# Reading an antibody interface through its substitutions

Our target was the S1 motif domain of 4-hydroxy-3-methylbut-2-enyl diphosphate reductase from Fusobacterium nucleatum subsp. nucleatum.

Target sequence: GTTVEKKIKTVADFGLFIELIKGIDGFIPTQFASKEFIKNIRDKFSEGDVVKAQVVEVNKETQKIKLSIK

Starting antibody Fv, numbered sequentially along each chain: VH: QVQLVQSGAEVKKPGASVKVSCKASGYLDKKVAMHWVRQAPGQGLEWMGWIEFIGGFDNYAQKVQGRVTMTADTSTSTAYMDLRSLRSDDTAVYYCARIRPNSDDTVWGQGTTVTVSS VL: DIVMTQTPLSLSVTPGQPASISCKSSQSLVASNGDSDLYWYLQKPGQPPQLLIYEVSKRASGVPDRFSGSGSGTDFTLKISRVEAEDVGIYYCMQNLYNRLTFGQGTKVEIK

This is the structural model for those sequences.
Amino acid sequence: GTTVEKKIKTVADFGLFIELIKGIDGFIPTQFASKEFIKNIRDKFSEGDVVKAQVVEVNKETQKIKLSIK
Amino acid sequence: QVQLVQSGAEVKKPGASVKVSCKASGYLDKKVAMHWVRQAPGQGLEWMGWIEFIGGFDNYAQKVQGRVTMTADTSTSTAYMDLRSLRSDDTAVYYCARIRPNSDDTVWGQGTTVTVSS
Amino acid sequence: DIVMTQTPLSLSVTPGQPASISCKSSQSLVASNGDSDLYWYLQKPGQPPQLLIYEVSKRASGVPDRFSGSGSGTDFTLKISRVEAEDVGIYYCMQNLYNRLTFGQGTKVEIK
Repeated sequence: GTTVEKKIKTVADFGLFIELIKGIDGFIPTQFASKEFIKNIRDKFSEGDVVKAQVVEVNKETQKIKLSIK
Repeated sequence: QVQLVQSGAEVKKPGASVKVSCKASGYLDKKVAMHWVRQAPGQGLEWMGWIEFIGGFDNYAQKVQGRVTMTADTSTSTAYMDLRSLRSDDTAVYYCARIRPNSDDTVWGQGTTVTVSS
Repeated sequence: DIVMTQTPLSLSVTPGQPASISCKSSQSLVASNGDSDLYWYLQKPGQPPQLLIYEVSKRASGVPDRFSGSGSGTDFTLKISRVEAEDVGIYYCMQNLYNRLTFGQGTKVEIK
């Protein structure tokens, strides 16, 4: 449920990577990147953009953190 | 220009696990996910999930959730699909596919036959 | 998940005659820009699927112009203007919203 405001590190066809802290990225799948259906995620987001996202899943064993903009 | 080469056929007993590999030769665009799709004999295509090469994130079809683990090894450009607690209805040809959204940039592996029988 | 329903499931066609395959989605495939990421594949025996059509109506490289796709919203159609022997196989529609793929059941096309 925690909300962060961080820069997009990488825009990929399957989602967005944001740098939460040095060496630890969060991931926003395309489904969680917008309230409306987006044809191509690269049309809406660019590397370096600041986004506000909410933590929706944390896997401490794998250090995988999933977030949502919507 | 990329080719996807999968590991060889497997014969397994119920309750066992199988791990199928899919190696990309040539240029691998890490911004495109690797999908796994299976096809039981005489049946249609069934999506199983995808794995990506940047962070190792995955997304699974609900039918296989809890029994499948997909991984990616960036250093070898190889994706893996590990299916556990095998049942006879897991007998299928398993394909990896790199499918770019909104595009004809699509590559399929040759398929790997997995037979689950007692 | 989005269910894709194909009709018919089997089609027997006289060589040189047209064929038409319907694909219906359980929800709209329309993106914010008006496009839909809807595909058609042909699978020949013993082979992986071969892409024919992407984005509803765009032919993949090397696909003959006798193949055409159309539709919008939830209703999509693949047409083969003149079926040839090499067109025999199973045709699948597929949607790719949010990279969670679903396929239709398949339509087997045979020459009679």

Every structure and outcome here came from computation, and none was measured.

## The edges of the site

Let's begin with VH F57H in CDR-H2 and VL S32Y in CDR-L1. Against the starting design, our first reference, predicted binding came out about even. VH F57 had rested against target F17, F27, K64 and I65, and the smaller histidine kept only F27 and K64. The tyrosine added target I38 while preserving a backbone hydrogen bond with target F37. Loss and gain may have cancelled, and neither substitution was kept.

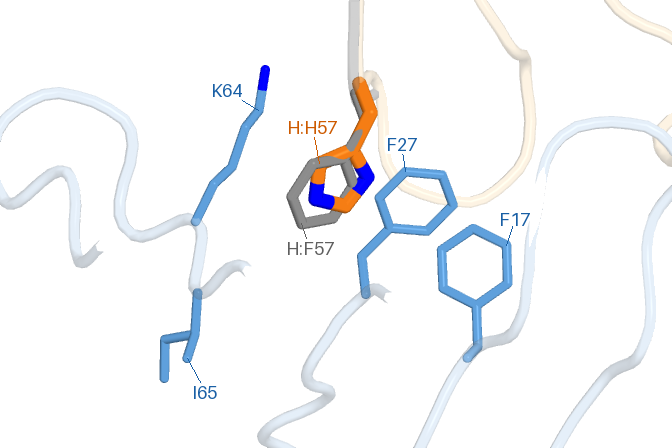
VH F57H beside target F17, F27, K64 and I65, with the old side chain gray, the new one orange and target residues blue. Here and below, any dashes link polar atoms that lie close in one sampled model; the text goes by what most predictions agree on, which may be fewer bonds.

Next came VH K31I in CDR-H1 and VL Y98N in CDR-L3, which the prediction marked as probably a worse binder. Isoleucine kept the backbone hydrogen bond with target D13 but lost the salt bridge to target E47. Asparagine still met target Q31 and F37 but no longer reached T30, on a target helix. Losing the broad tyrosine ring may have been the cost, though it was not tested alone.

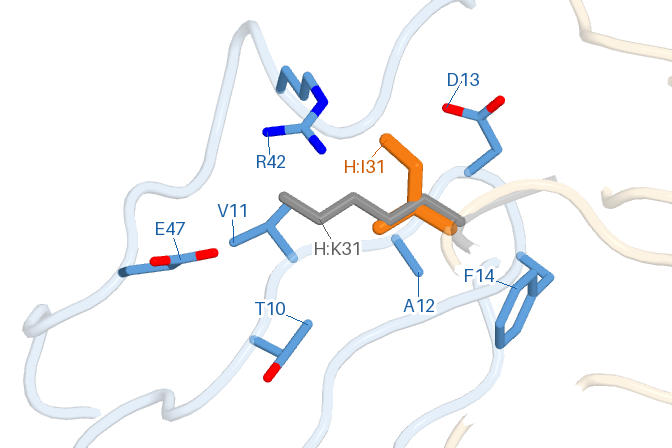
VH K31I near target A12, D13, R42 and E47.

## The target loops around K39 and F14

With VH N102Y in CDR-H3 and VL D35N in CDR-L1, the modelled binder appeared to hold on about as tightly. Both positions faced target K39, and the variant gave up a hydrogen bond to its backbone and a salt bridge to its side chain. The bridge from VH K31 to target E47 went too. Apparently these polar contacts were dispensable here, perhaps partly because VL E55 still paired with target K39.

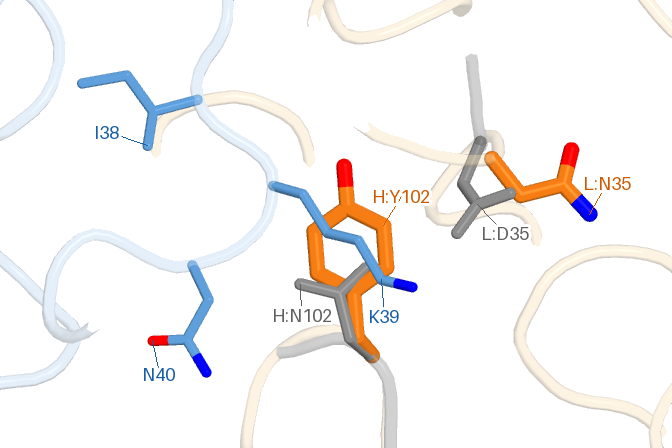
VH N102Y and VL D35N beside target I38, K39 and N40.

Where VH A33V in CDR-H1 and VH R100Y in CDR-H3 were made, predicted affinity was roughly preserved. Valine met target F14 as alanine had. The arginine had paired with target D13 but also sat near the positive target R42, so replacing it with a tyrosine that made no lasting contact may have removed attraction and repulsion together. Elsewhere, VH W50 lost target F27, and VH N102 lost its hydrogen bond to target K39.

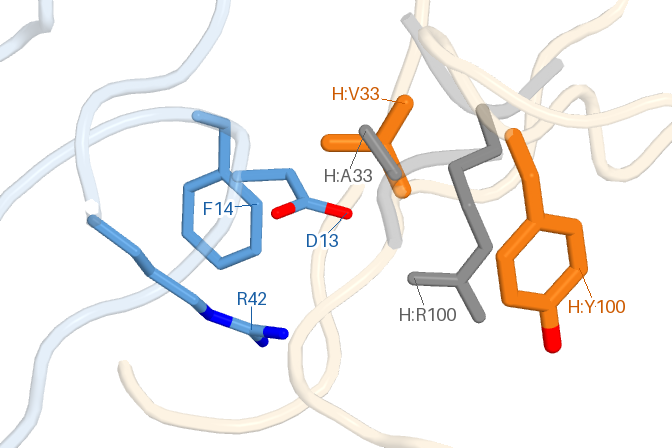
VH R100Y and VH A33V with target D13, F14 and R42.

## The heavy-chain loops and the aromatic patch

The bottom line on VH A33G with VH F57E was far poorer predicted binding. No reliable complex emerged, so we can reason only from the old contacts. Glycine removed the methyl group that had touched target F14, and glutamate put a charge where a ring had lain against F17 and F27 on the target's strands. Either could have undermined that hydrophobic patch.

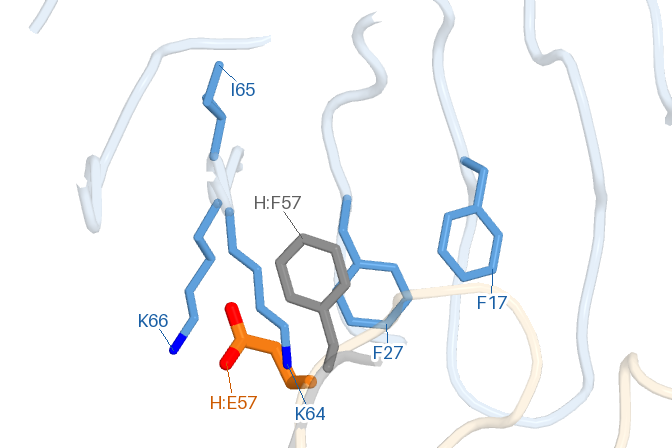
VH F57E with target F17, F27, K64, I65 and K66.

Following VH V32K in CDR-H1 and VH P101R in CDR-H3, the computed complex showed essentially unchanged binding. VH position 32 only grazed the target with either side chain. The proline had leaned on target D13, whereas arginine reached target K39 and hydrogen-bonded to its backbone. Meanwhile VH R100 lost both its bridge to target D13 and its closeness to target R42, which looked like another balanced exchange.

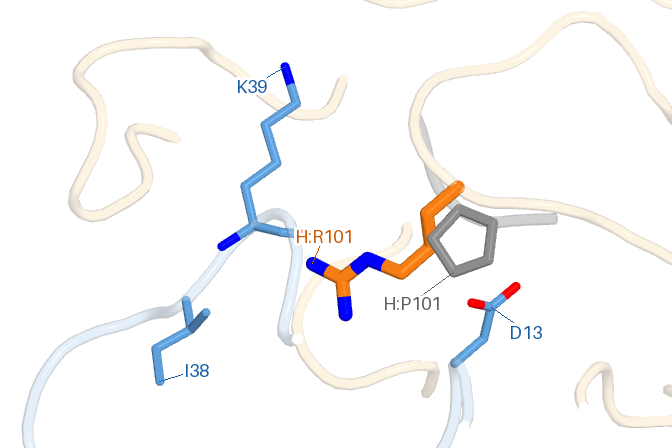
VH P101R near target D13, I38 and K39.

Now take VH K31V with VH G55E in CDR-H2. Against the reference, the prediction was roughly a tie. Glutamate gained contact with target F17 and D25, although D25 shared its negative charge. VH G56 lost its hydrogen bond to target K64, while VL Y98 gained one to target T30. Valine, like isoleucine earlier, kept the backbone bond to target D13 without bridging to target E47, again suggesting that this bridge was optional.

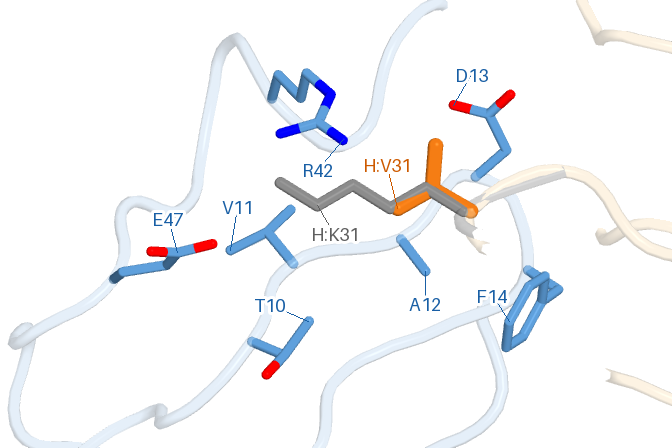
VH K31V near target A12, D13, R42 and E47.

VH W50L and VH E52W, both in CDR-H2, probably made a much worse binder, according to the prediction. The antibody could not be placed with confidence. In the reference, the tryptophan had spanned target F14 and F27, and the glutamate had also touched F14. Shrinking one while enlarging the other plausibly spoiled the fit around that ring. The starting design was still our reference.

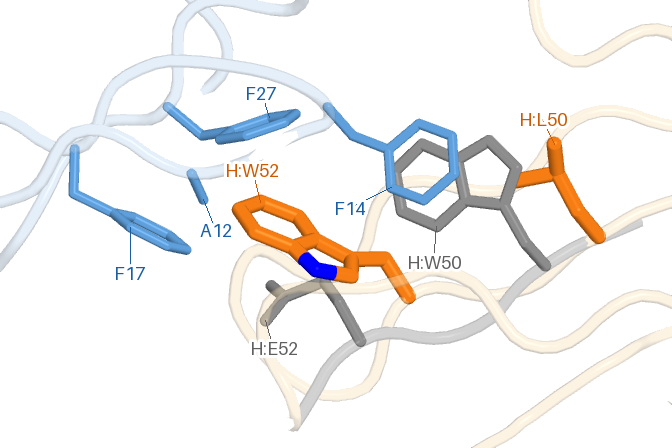
VH E52W and VH W50L with target A12, F14, F17 and F27.

With VH K30M and VH A33M in CDR-H1, the binder appeared to bind more tightly in the model. VH M33 reached target D13 as well as F14, while VH position 30 stayed at the fringe. Yet VH W50 lost target F27, VH F57 lost target I65, and VH N102 lost its hydrogen bond to target K39, so the contacts offered no clear explanation. This variant became the reference.

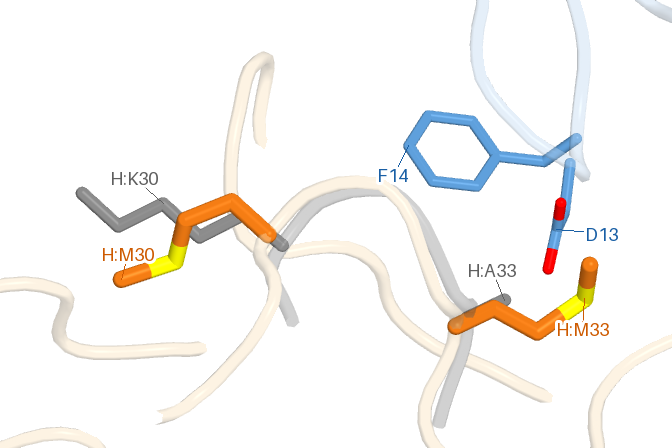
VH A33M and VH K30M beside target D13 and F14.

## CDR-H2 and the loops across from it

Where VH I54V in CDR-H2 and VL D35R were made, predicted affinity fell steeply, leaving no trustworthy structure. The isoleucine had touched target F14 and F17, and valine offered one carbon less. VL D35 had no stable contact in this reference, but arginine there would probably have brought positive charge near target K39. Either substitution could have been responsible.

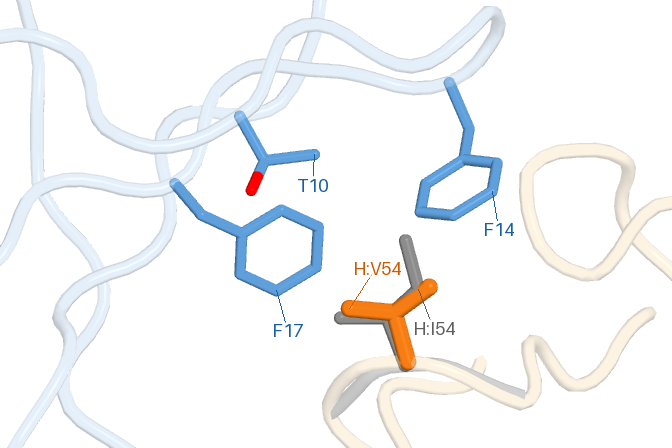
VH I54V with target T10, F14 and F17.

For VH E52M with VL L97M in CDR-L3, the computed verdict was much poorer binding. The arrangement of the complex was uncertain. The leucine had only brushed target F37, whereas the glutamate had lain against target F14. That made VH position 52 a reasonable suspect, and hinted that a greasier side chain need not suit an aromatic neighbour.

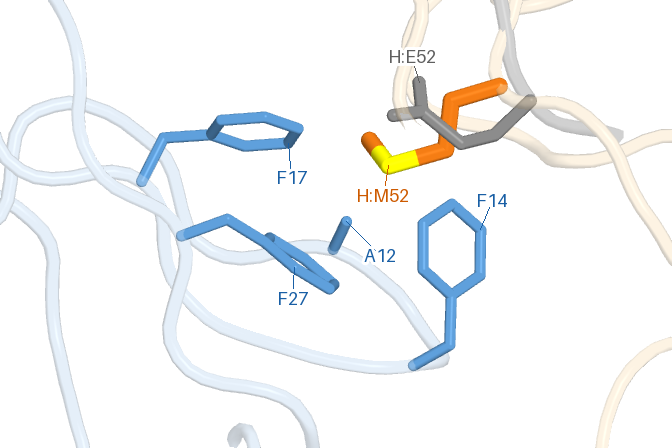
VH E52M with target A12, F14, F17 and F27.

Following VH I54R and VH G55R, the complex showed severely impaired binding in the prediction. No dependable binding geometry was found. Two long, positive side chains had replaced a hydrophobic contact and a glycine beside target F14 and F17. Their bulk, or the cost of drawing their charges out of water, may have been too much for that surface.

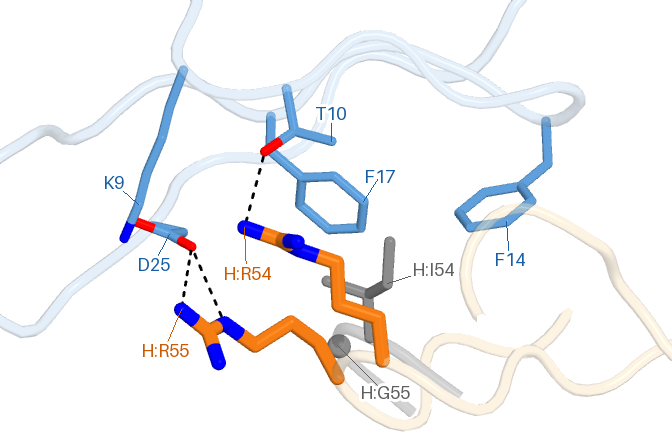
VH I54R and VH G55R with target K9, F14, F17 and D25.

Set VH I54T and VH N102D against the reference, and the predicted advantage went to the reference by a wide margin. This time we had contacts to read. Threonine, smaller and more polar, kept target F17 but lost F14. Aspartate gained a salt bridge to target K39 but sat close to the like-charged target D43. The new bridge apparently could not offset the lost packing, the repulsion, or both.

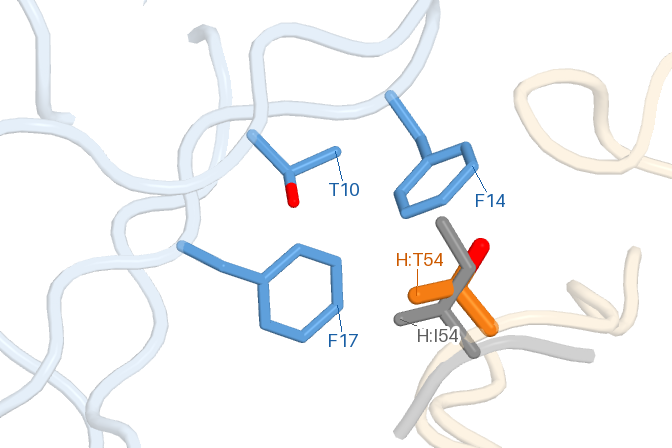
VH I54T beside target T10, F14 and F17.

VH E52W with VH R100K was computed to be, in all likelihood, a far worse binder. It gave no convincing complex. Lysine retained the charge that had paired with target D13, and even tyrosine had been tolerated there in an earlier pair. Suspicion therefore fell on the tryptophan crowding target F14, although no variant isolated it.

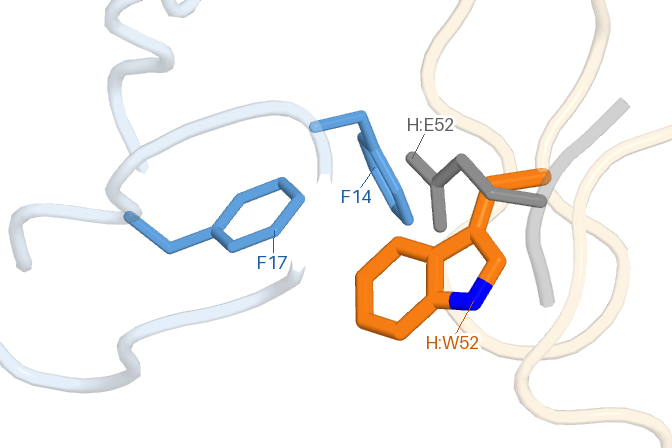
VH E52W with target F14 and F17.

## The light chain at target F37 and K39

With VL D35E and VL L97I, the binder was predicted to grip the target more tightly. Glutamate, one carbon longer, made a salt bridge to target K39 that aspartate lacked in the reference. Isoleucine settled against target F37, which leucine had only skimmed, and VL Y98 regained target T30. Reach and branching may both have improved the fit to this target loop. The pair was carried into the new reference.

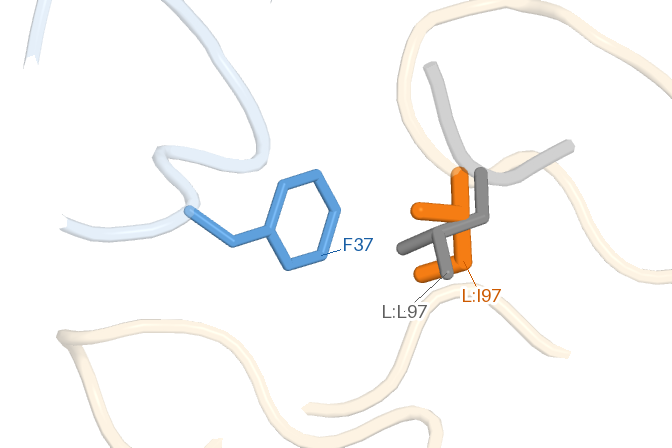
VL L97I beside target F37.

## Around target F14, F17 and F27

Where VH I54L and VH G55S were made, expected affinity dropped sharply, and the binder's position could not be established. Leucine kept the size and hydrophobicity of the residue that had met target F14 and F17, but moved its branch point. Serine may have restricted a backbone turn, though glutamate had been accepted there earlier. Shape at VH position 54 seemed the likelier issue.

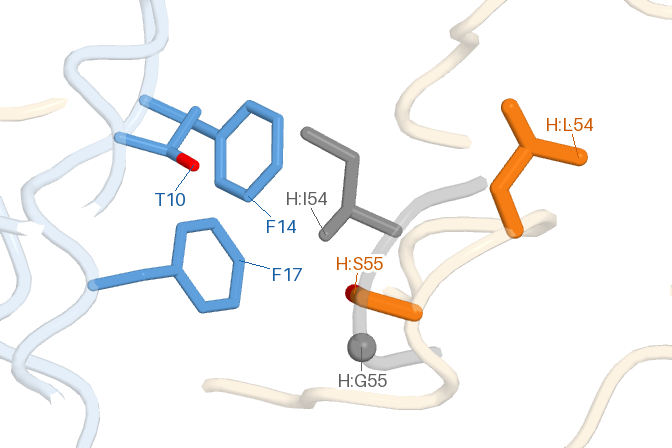
VH G55S and VH I54L with target T10, F14 and F17.

The upshot of VH F57D with VL I97W was far poorer predicted binding, again without a reliable structure. In this reference, VH F57 had covered target F17, F27, K64 and K66. Aspartate, like glutamate before it, probably could not stand in for that ring despite the nearby lysines. Tryptophan may also have been too large beside target F37.

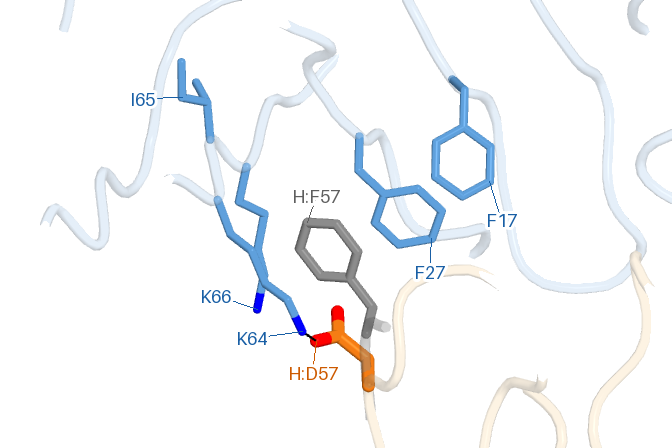
VH F57D with target F17, F27, K64, I65 and K66.

Following VH M30K and VH M33A, which restored the starting residues, the modelled complex showed improved binding. Alanine gave up target D13 but kept F14. VH W50 recovered target F27, VH N102 recovered its hydrogen bond to target K39, and VH R100 no longer sat near target R42. The methionines had been favored alongside the original light chain, so their value apparently depended on context. This variant became the reference.

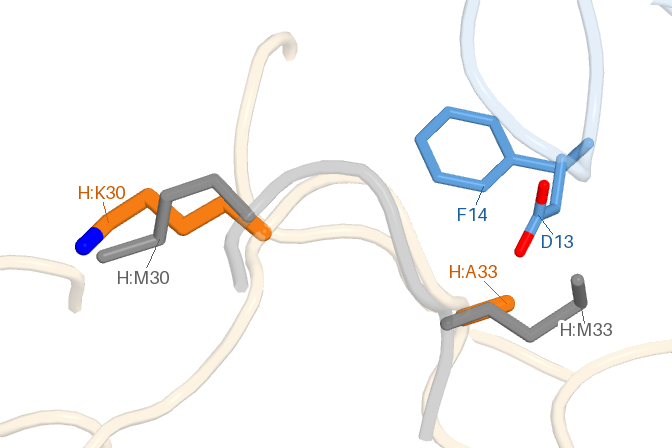
VH M33A and VH M30K beside target D13 and F14.

## The whole interface

That last variant was the best overall: VH: QVQLVQSGAEVKKPGASVKVSCKASGYLDKKVAMHWVRQAPGQGLEWMGWIEFIGGFDNYAQKVQGRVTMTADTSTSTAYMDLRSLRSDDTAVYYCARIRPNSDDTVWGQGTTVTVSS VL: DIVMTQTPLSLSVTPGQPASISCKSSQSLVASNGESDLYWYLQKPGQPPQLLIYEVSKRASGVPDRFSGSGSGTDFTLKISRVEAEDVGIYYCMQNIYNRLTFGQGTKVEIK

It differed from the start only by VL D35E and VL L97I, yet its predicted binding was far better. Because the two arrived together, neither can take the credit alone.

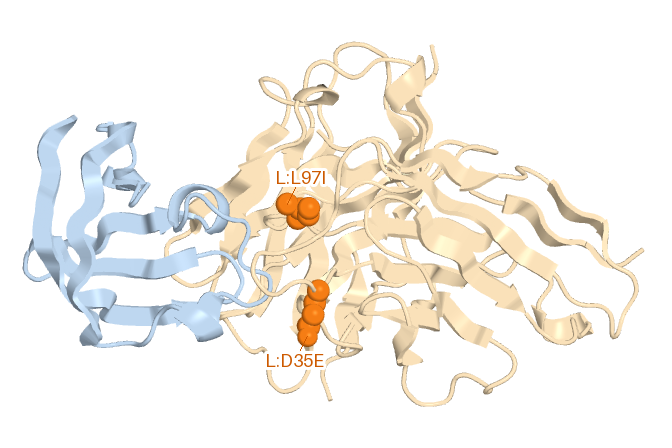
The final complex, with the target pale blue, the binder pale orange, and VL D35E and VL L97I as orange spheres.

So what did this target want? At its aromatic patch of F14, F17 and F27, the predictions favored rings at VH W50 and F57, a branched hydrophobe at VH I54, and glutamate at VH position 52, with a small VH A33 in the final context. Target D13 was held by backbone hydrogen bonds with VH K31 and VL N99, and by a seemingly replaceable salt bridge from VH R100. At target F37 and K39, the predictions favored packing from VL I97 and Y98, and acids long enough to reach the lysine at VL E35 and E55.

They disfavored every variant that changed VH E52 or I54, even conservatively, or put an acid at VH position 57. Variants carrying VL R35, M97, W97 or N98 also fared worse. Each of those warnings came from paired substitutions, but together the predictions favored preserving the fit around the aromatic patch and making modest adjustments of reach and shape on the light chain.